A binder that covers exposed aromatic rings must also accommodate the polar groups around them, since burying a charge or a hydrogen-bonding group without a partner is costly. An acyl carrier protein from Nocardioides posed this problem, with phenylalanines lying among loop backbone and acidic side chains. The binder was a nanobody, numbered here sequentially along its chain.

Target sequence: MTENGRERIERILVQEWSELLPEATVEPSSNIFALGAHSLMIGRIASRCRARHGIDLEFAAFFELPVIRDLARSAAERAAAS

Starting nanobody: QVQLQESGGGLVQAGGSLRLSCAASGTTDGILAMGWYRQAPGKERELVASIYISGYIYYADSVKGRFTISRDNAKNTVYLQMNSLKPEDTAVYYCAVPRLIDRAGYEFEFYWGQGTQVTVSS

Backbone model:
């Protein structure tokens, strides 16, 4: 069962995006591009996820799954399969 | 560079329909999504709908069920079918295309069309 892993990654992404977008309301259902994300921010999120939390996210994944919850679910599934 | 050519805007009565198109040309490898933003007078530009390279489609809540986005990959063209139009939909609509500009994968740019006016009369 990957639900705890999914919930962990989801909370991490909400936390990290909230830090970069302090004026926005960031929720698991948020589309990061609707919040105004740009390339520098996505790069920083990917770097912080790896450095702080051990989560590897390819840059293109943010465009494949731009909703935080969906990206977190996909990332948790890949981690469980490895 | 990506060049974007929008068309299909105009004046329509409330309840009517319009179909917007946007064709991308130039250096089109590395396109990550194609989508539509709009900006009404005195308001910030907002994301309306986007189709991502995975096939994922986003709609803003204000347009769900009324607008349909689609893409012709062979033509690098995105369409926005706008049905049941309301005066609140009046805005300049911009085609937007994020594209990878760096092989390391840490940079992309948004390319923007010049915009097309949509006016919905009550």
């Amino acid at each position: 069962m990957t639900e705890n892993g999914r919930e962990r990654i989801e909370r991490i992404l909400v936390q990290e995006w909230s830090e970069l977008l302090p004026e926005a309301t960031v929720e698991p259902s948020s589309n990061i591009f609707a919040l105004g994300a740009h390339s520098l921010m996505i790069g920083r999120i990917a770097s912080r996820c790896r450095a702080r939390h051990g989560i590897d996210l390819e840059f293109a994944a943010f465009f494949e799954l731009p909703v935080i919850r969906d990206l977190a679910r996909s990332a948790a599934e890949r981690a469980a399969a490895s | 560079q990506v060049q974007l050519q929008e068309s299909g805007g105009g004046l329509v009565q409330a309840g009517g329909s319009l179909r917007l198109s946007c064709a991308a040309s130039g250096t089109t490898d590395g396109i990550l999504a194609m989508g539509w933003y709009r900006q009404a007078p005195g308001k910030e530009r907002e994301l309306v709908a986007s189709i991502y390279i995975s096939g994922y489609i986003y709609y803003a809540d204000s347009v769900k069920g009324r607008f349909t986005i689609s893409r012709d990959n062979a033509k690098n063209t995105v369409y926005l079918q706008m049905n049941s139009l309301k005066p609140e939909d009046t805005a300049v609509y911009y085609c937007a295309v994020p594209r990878l500009i760096d092989r390391a994968g840490y940079e992309f740019e948004f390319y923007w069309g010049q915009g097309t006016q949509v006016t919905v009369s009550s």

All structures and effects reported here came from computational prediction, and none was measured. Each round altered the parent, meaning the best design so far.

At the start, the binder's CDR3 laid F108 against target H38, S39, I42, F59 and F63, and F110 against target F33. Binder L32 in CDR1 also met target F63, while CDR2 ran along target N31, E64, P66 and V67.

The first round combined Y56K in CDR2 with P98R in CDR3, and predicted binding was impaired. Binder Y56 had rested on target P66 and V67, and binder P98 on target F63. No reliable pose emerged, but a charge placed against a phenylalanine was one plausible cost.

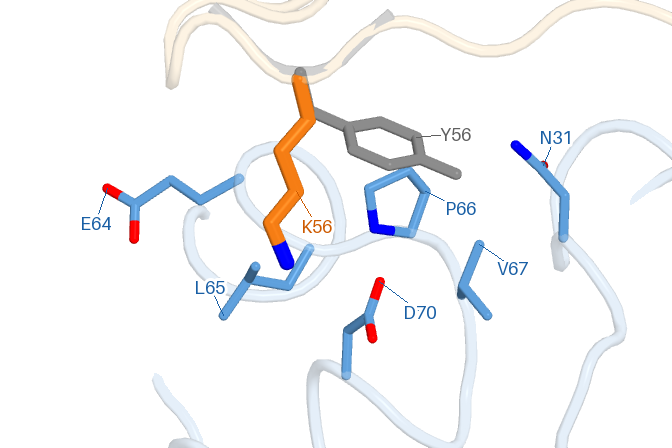
Y56K overlaid on the parent's pose near target E64, P66 and V67, with the old side chain gray, the new one orange and target residues blue. Only one of the repeated predictions is pictured each time, with dashes for its possible hydrogen bonds; only those that persist from model to model count as bonds in the text.

The binder was next altered by Y58P and G105N, which loosened its modelled grip. Binder Y58 had lain against target N31, while G105 only grazed target F59. The variant could not be placed with confidence. Proline removes a backbone NH as well as the ring, and may have disturbed CDR2.

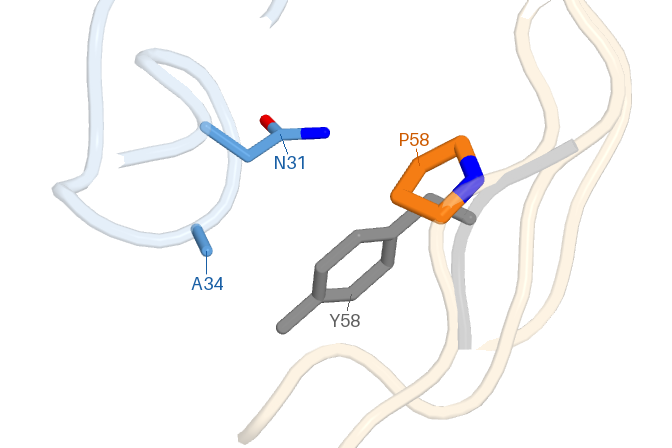
Y58P overlaid on the parent's pose beside target N31 and A34.

With Y56I and Y106F, predicted affinity was essentially unaltered. Isoleucine at binder position 56 only skimmed target E64, L65 and P66, whereas F106 settled against target F59, which the tyrosine had hardly reached. A loss and a gain may have cancelled, and the parent was retained.

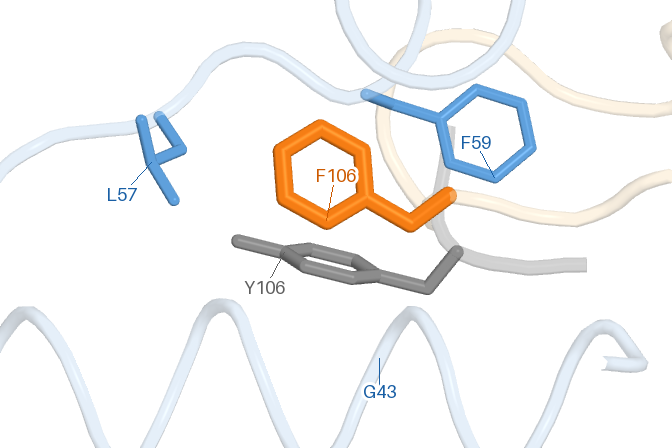
Y106F with target G43, L57 and F59.

Under Y52S and Y106R, predicted binding improved, and both changes were carried forward. Binder Y52 had hydrogen-bonded to target N31 and covered F33, F63 and P66; the much smaller serine bonded to target E64 instead. Binder S54 moved its hydrogen bond from the backbone of E64 to the side chain, and Y56 gained one to target D70, although I53 drew away from E64. Binder R106 lay near the like charge of target R50, so the likelier benefit was a pair of hydroxyls serving the E64 carboxylate.

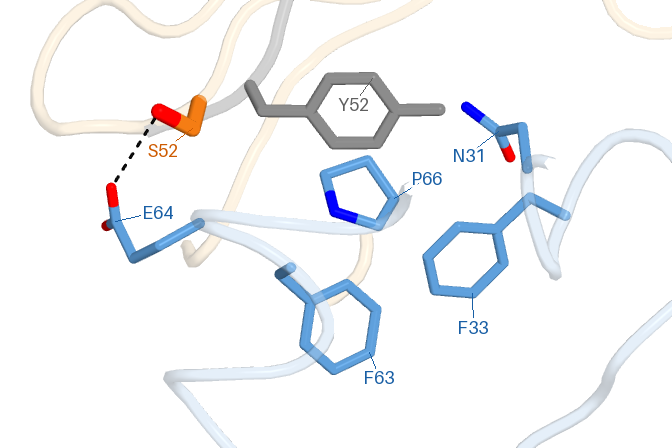
Y52S with target N31, F33, F63, E64 and P66.

The following round introduced S52P and F108W, and the computed grip loosened sharply. No dependable pose remained. Proline could not donate the serine's hydrogen bond to target E64, and tryptophan may have been too large for the space beside target I42, F59 and F63.

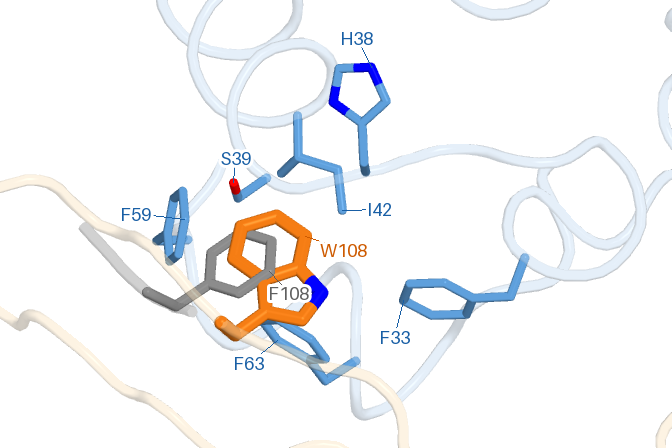
F108W among target F33, H38, S39, I42, F59 and F63.

For A33L, I53R, P98I and F110Y together, predicted affinity was greatly improved, and this variant became the parent. Binder L33 reached target F33, with which alanine had made no steady contact, and I98 spanned target F33 and F63 where proline had met only F63. Binder Y110 exchanged packing on F33 for a hydrogen bond to the backbone of target A37, while R53, like the isoleucine before it, scarcely met target E64.

Target F33 also gained contact with binder F108 and a backbone hydrogen bond with framework Y37, and framework L47 reached target N31. Fuller enclosure of F33, with nearby backbone groups satisfied, was a reasonable explanation, though no single change could be credited.

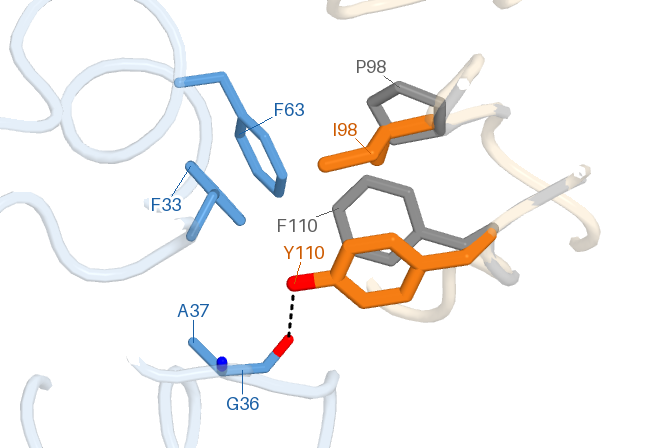
F110Y and P98I with target F33, G36, A37 and F63, the old binder overlaid on the new pose.

Under E107K and F108G, predicted binding was severely impaired, and no convincing complex formed. Binder E107 had only brushed target S39 and F59. F108, by contrast, had filled the space among the target's phenylalanines and bonded through its backbone to target S39, so the cavity left by glycine was the more probable cause.

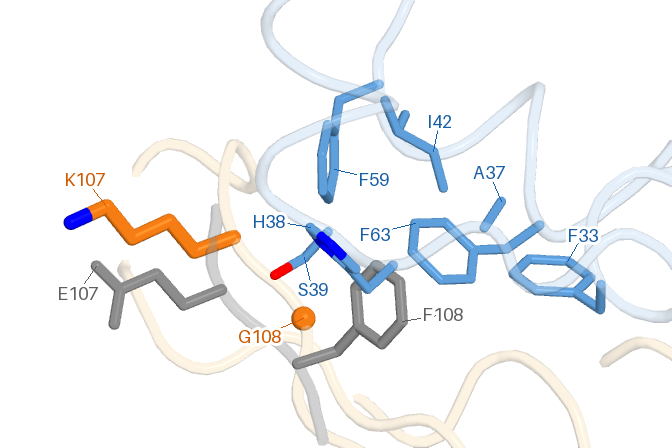
F108G and E107K with target F33, S39, I42, F59 and F63.

S52N and F108H were then made together, and the modelled grip became much weaker, with no trustworthy pose. Histidine kept a ring at binder position 108 but brought polar nitrogens into largely nonpolar surroundings. Asparagine could still donate a hydrogen bond, though perhaps not at the distance target E64 required.

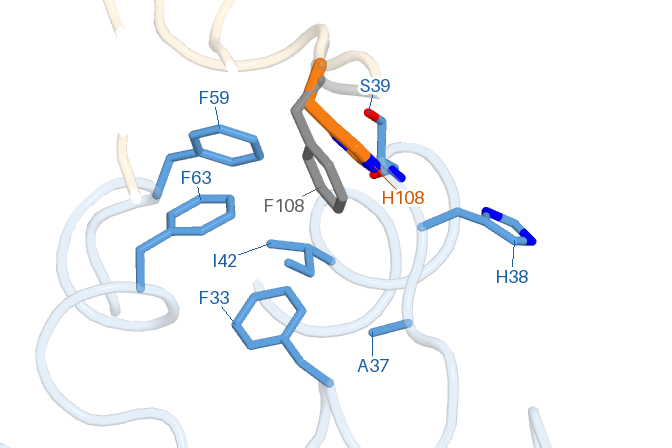
F108H overlaid on the parent's pose among target F33, I42, F59 and F63.

With S52K and Y110R, expected affinity was badly compromised. The binder's hydroxyls directed at target E64 and the A37 backbone were both replaced by long cationic chains, and the pose became uncertain. Lysine might have paired with E64, but charge complementarity appeared insufficient in this combination.

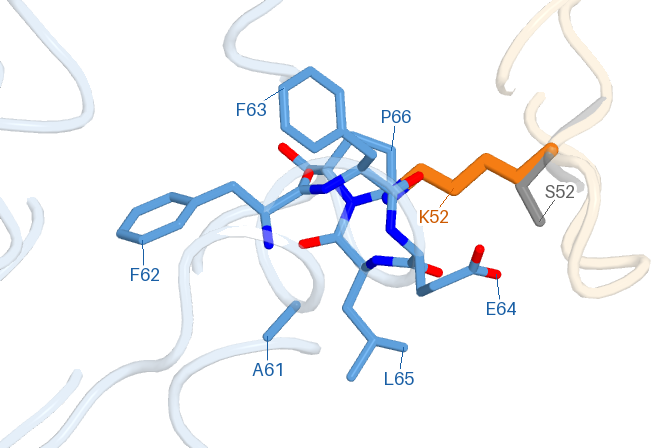
S52K overlaid on the parent's pose near target F63, E64 and P66.

Under L32V, Y58K, G105N and Y110L, predicted binding fell steeply. Valine shortened the binder side chain facing target F63, lysine replaced the ring on target N31 and V67, and leucine lacked a hydroxyl for target A37. Without a credible pose, these costs and any effect of N105 could not be separated.

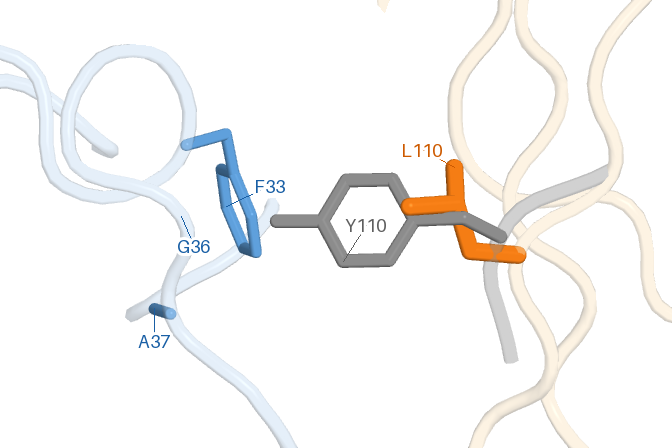
Y110L overlaid on the parent's pose beside target F33, G36 and A37.

Another round brought S52Y, Y56I, R106F and F108L, and the computed grip was greatly loosened, again without a reliable pose. The changes removed the binder's hydroxyls that had bonded from positions 52 and 56 to target E64 and D70. Leucine kept position 108 hydrophobic, but may have filled it less well than a flat ring.

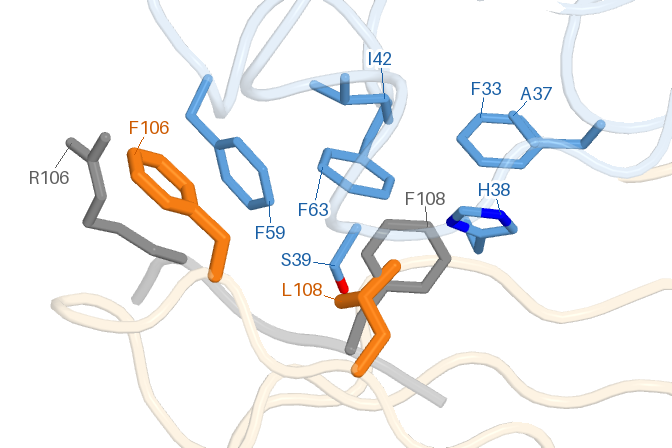
F108L and R106F overlaid on the parent's pose near target F33, S39, I42, F59 and F63.

For Y56I with G105D, predicted affinity was reduced. Binder Y56 had covered target E64, L65 and P66 and bonded to D70, whereas isoleucine retained only L65. Binder D105 found no steady partner, although R106 came to rest on target F59. The lost hydrogen bond could explain why Y56I fared worse here than in its earlier pairing, when the parent lacked that bond, but the aspartate might also have been responsible.

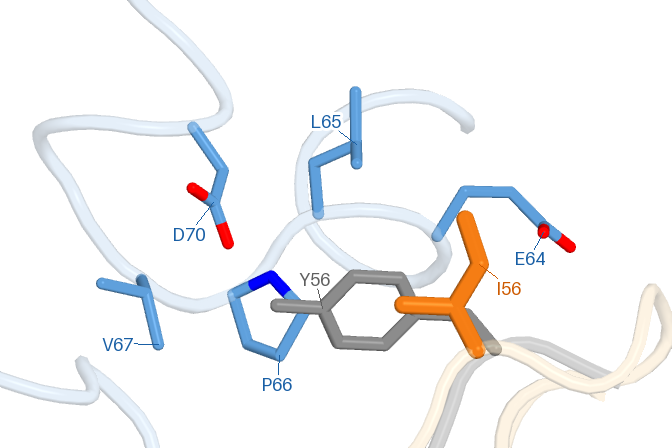
Y56I with target E64, L65, P66 and D70.

Under Y56K and Y58R, modelled binding was strongly impaired and the binder could not be confidently placed. Both CDR2 rings were lost at once, one from target E64 through P66 and the other from target N31 and V67. Flexible cations apparently could not replace both surfaces, despite the target's nearby acids.

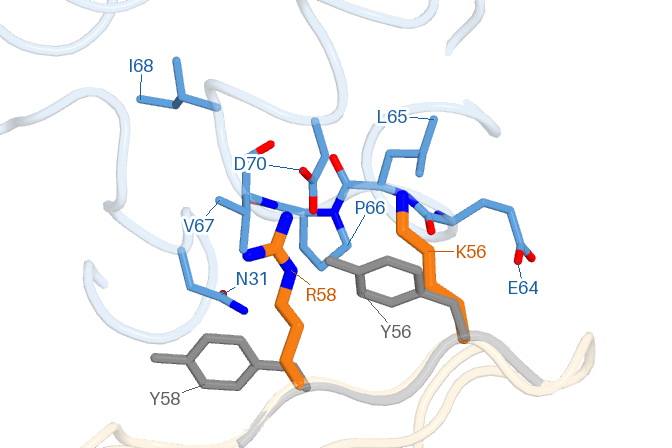
Y56K and Y58R overlaid on the parent's pose near target N31, E64, V67 and D70.

The binder then received L32I, L33M, Y56E and R106K, and its predicted grip loosened markedly. Binder I32 and M33 still met target F63 and F33 respectively, and K106 remained peripheral. Binder E56 kept contact with target L65 but placed a carboxylate near target D70, formerly a hydrogen-bond partner. Repulsion was a likely contributor, as was the loss of the bond from binder Y37 to the target F33 backbone.

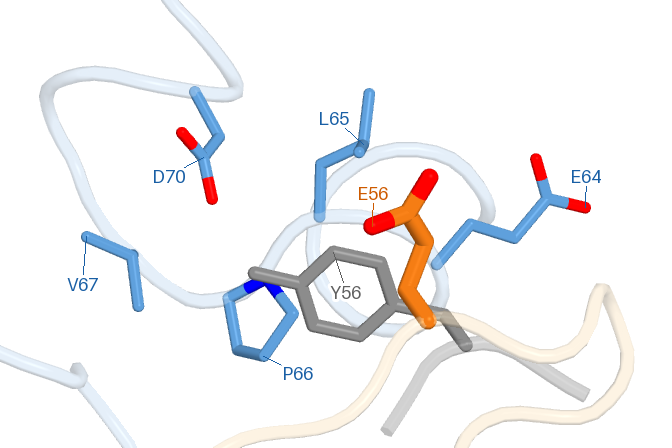
Y56E with target E64, L65, P66 and D70.

With Y56R and G105L, predicted affinity was greatly improved, and both changes entered the parent. Binder R56 lay along target E64 and L65, giving up the tyrosine's contacts with P66 and D70. Its positive charge may have suited this acidic stretch, although no salt bridge was evident and lysine here had fared poorly alongside other changes. Binder L105 made no steady contact, but L100 and R106 now leaned on target F59, suggesting that CDR3 had settled differently. Either change could have driven the gain.

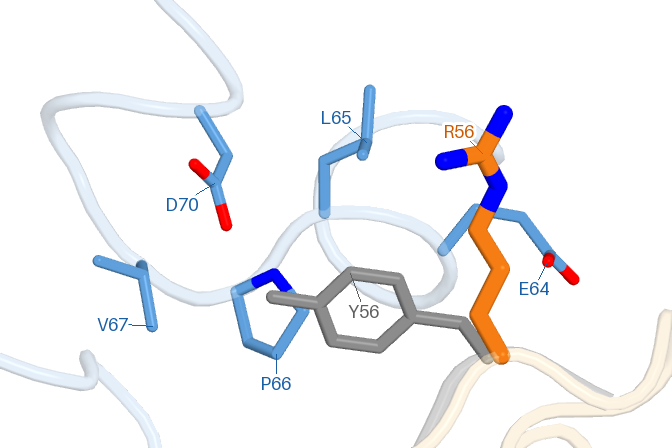
Y56R with target E64, L65, P66 and D70.

Under R56F and F108K, computed binding was heavily impaired, and no firm pose was found. Phenylalanine removed the binder's positive charge beside target E64. Lysine put a charge among target F33, I42, F59 and F63, where shedding its water would probably have been expensive.

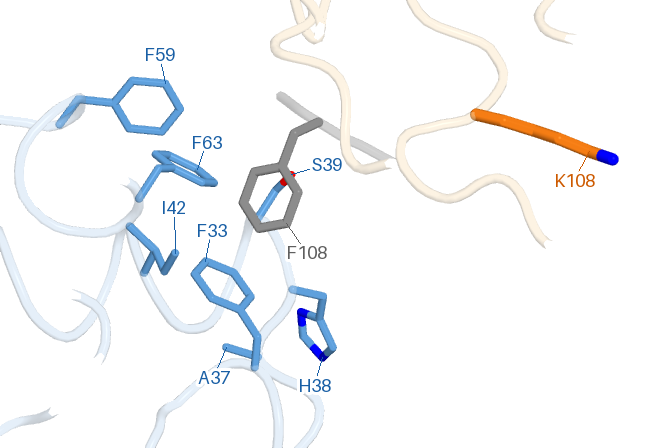
F108K overlaid on the parent's pose among target F33, I42, F59 and F63.

Y58F and Y110I were introduced next, and the modelled grip slackened greatly. Binder F58 kept the tyrosine's contacts with target N31 and V67, but I110 lost both the packing on target A37 and the hydrogen bond to its backbone. Binder R56 also left target E64, and L100 left target F59. The contacts pointed to position 110 more than to the missing hydroxyl at 58.

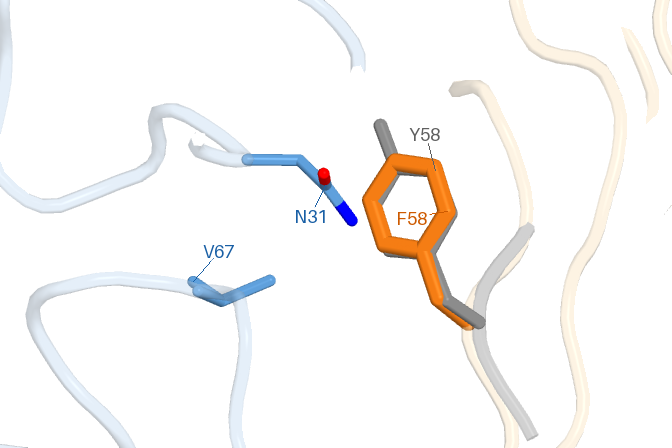
Y58F with target N31 and V67.

For R106N and E107S, expected affinity was about the same, and the parent was kept. Binder N106 rested on target F59 as arginine had, S107 merely brushed target S39 as glutamate had, and L32 gained contact with F59. This pair of charges therefore seemed dispensable.

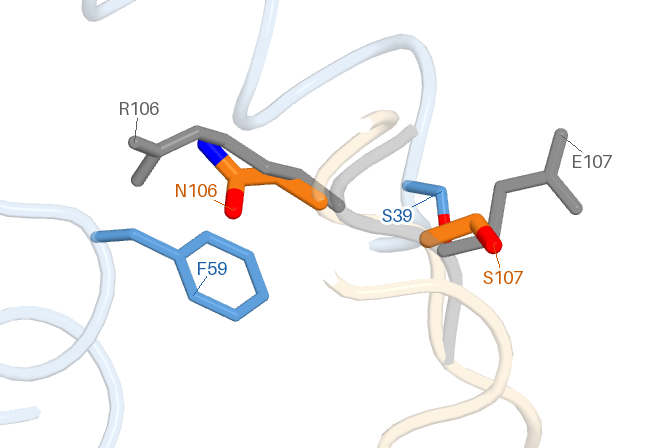
R106N and E107S with target S39 and F59.

The best design overall carried A33L, Y52S, I53R, Y56R, P98I, G105L, Y106R and F110Y. Its interface was modelled with confidence, and it was predicted to bind far better than the starting nanobody.

Final nanobody: QVQLQESGGGLVQAGGSLRLSCAASGTTDGILLMGWYRQAPGKERELVASISRSGRIYYADSVKGRFTISRDNAKNTVYLQMNSLKPEDTAVYYCAVIRLIDRALREFEYYWGQGTQVTVSS

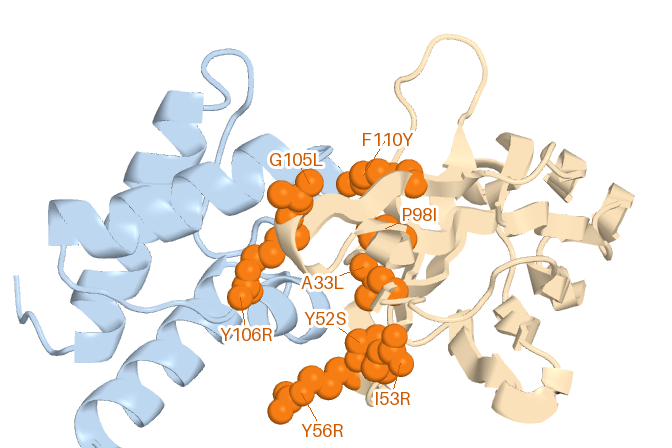
The final complex, with the target pale blue, the binder pale orange and side chains that differ from the start shown as orange spheres.

The predictions favored nonpolar cover for the target's F33, F59 and F63, centered on phenylalanine at binder position 108 and supported by aliphatic side chains at 32, 33, 98 and 100. Every variant that replaced F108 fared far worse, though each carried other changes too. Around this core they favored tyrosines at binder positions 37 and 110 for the target backbone at F33 and A37, serines at 52 and 54 for target E64, arginine at 56 along the acidic stretch, and an aromatic ring at 58 over target N31 and V67. Binder positions 106 and 107 were more permissive. What they suggested avoiding was a cavity, extra bulk or polarity at binder position 108, an acid facing target D70, and the loss of the hydroxyls that served target E64 and A37.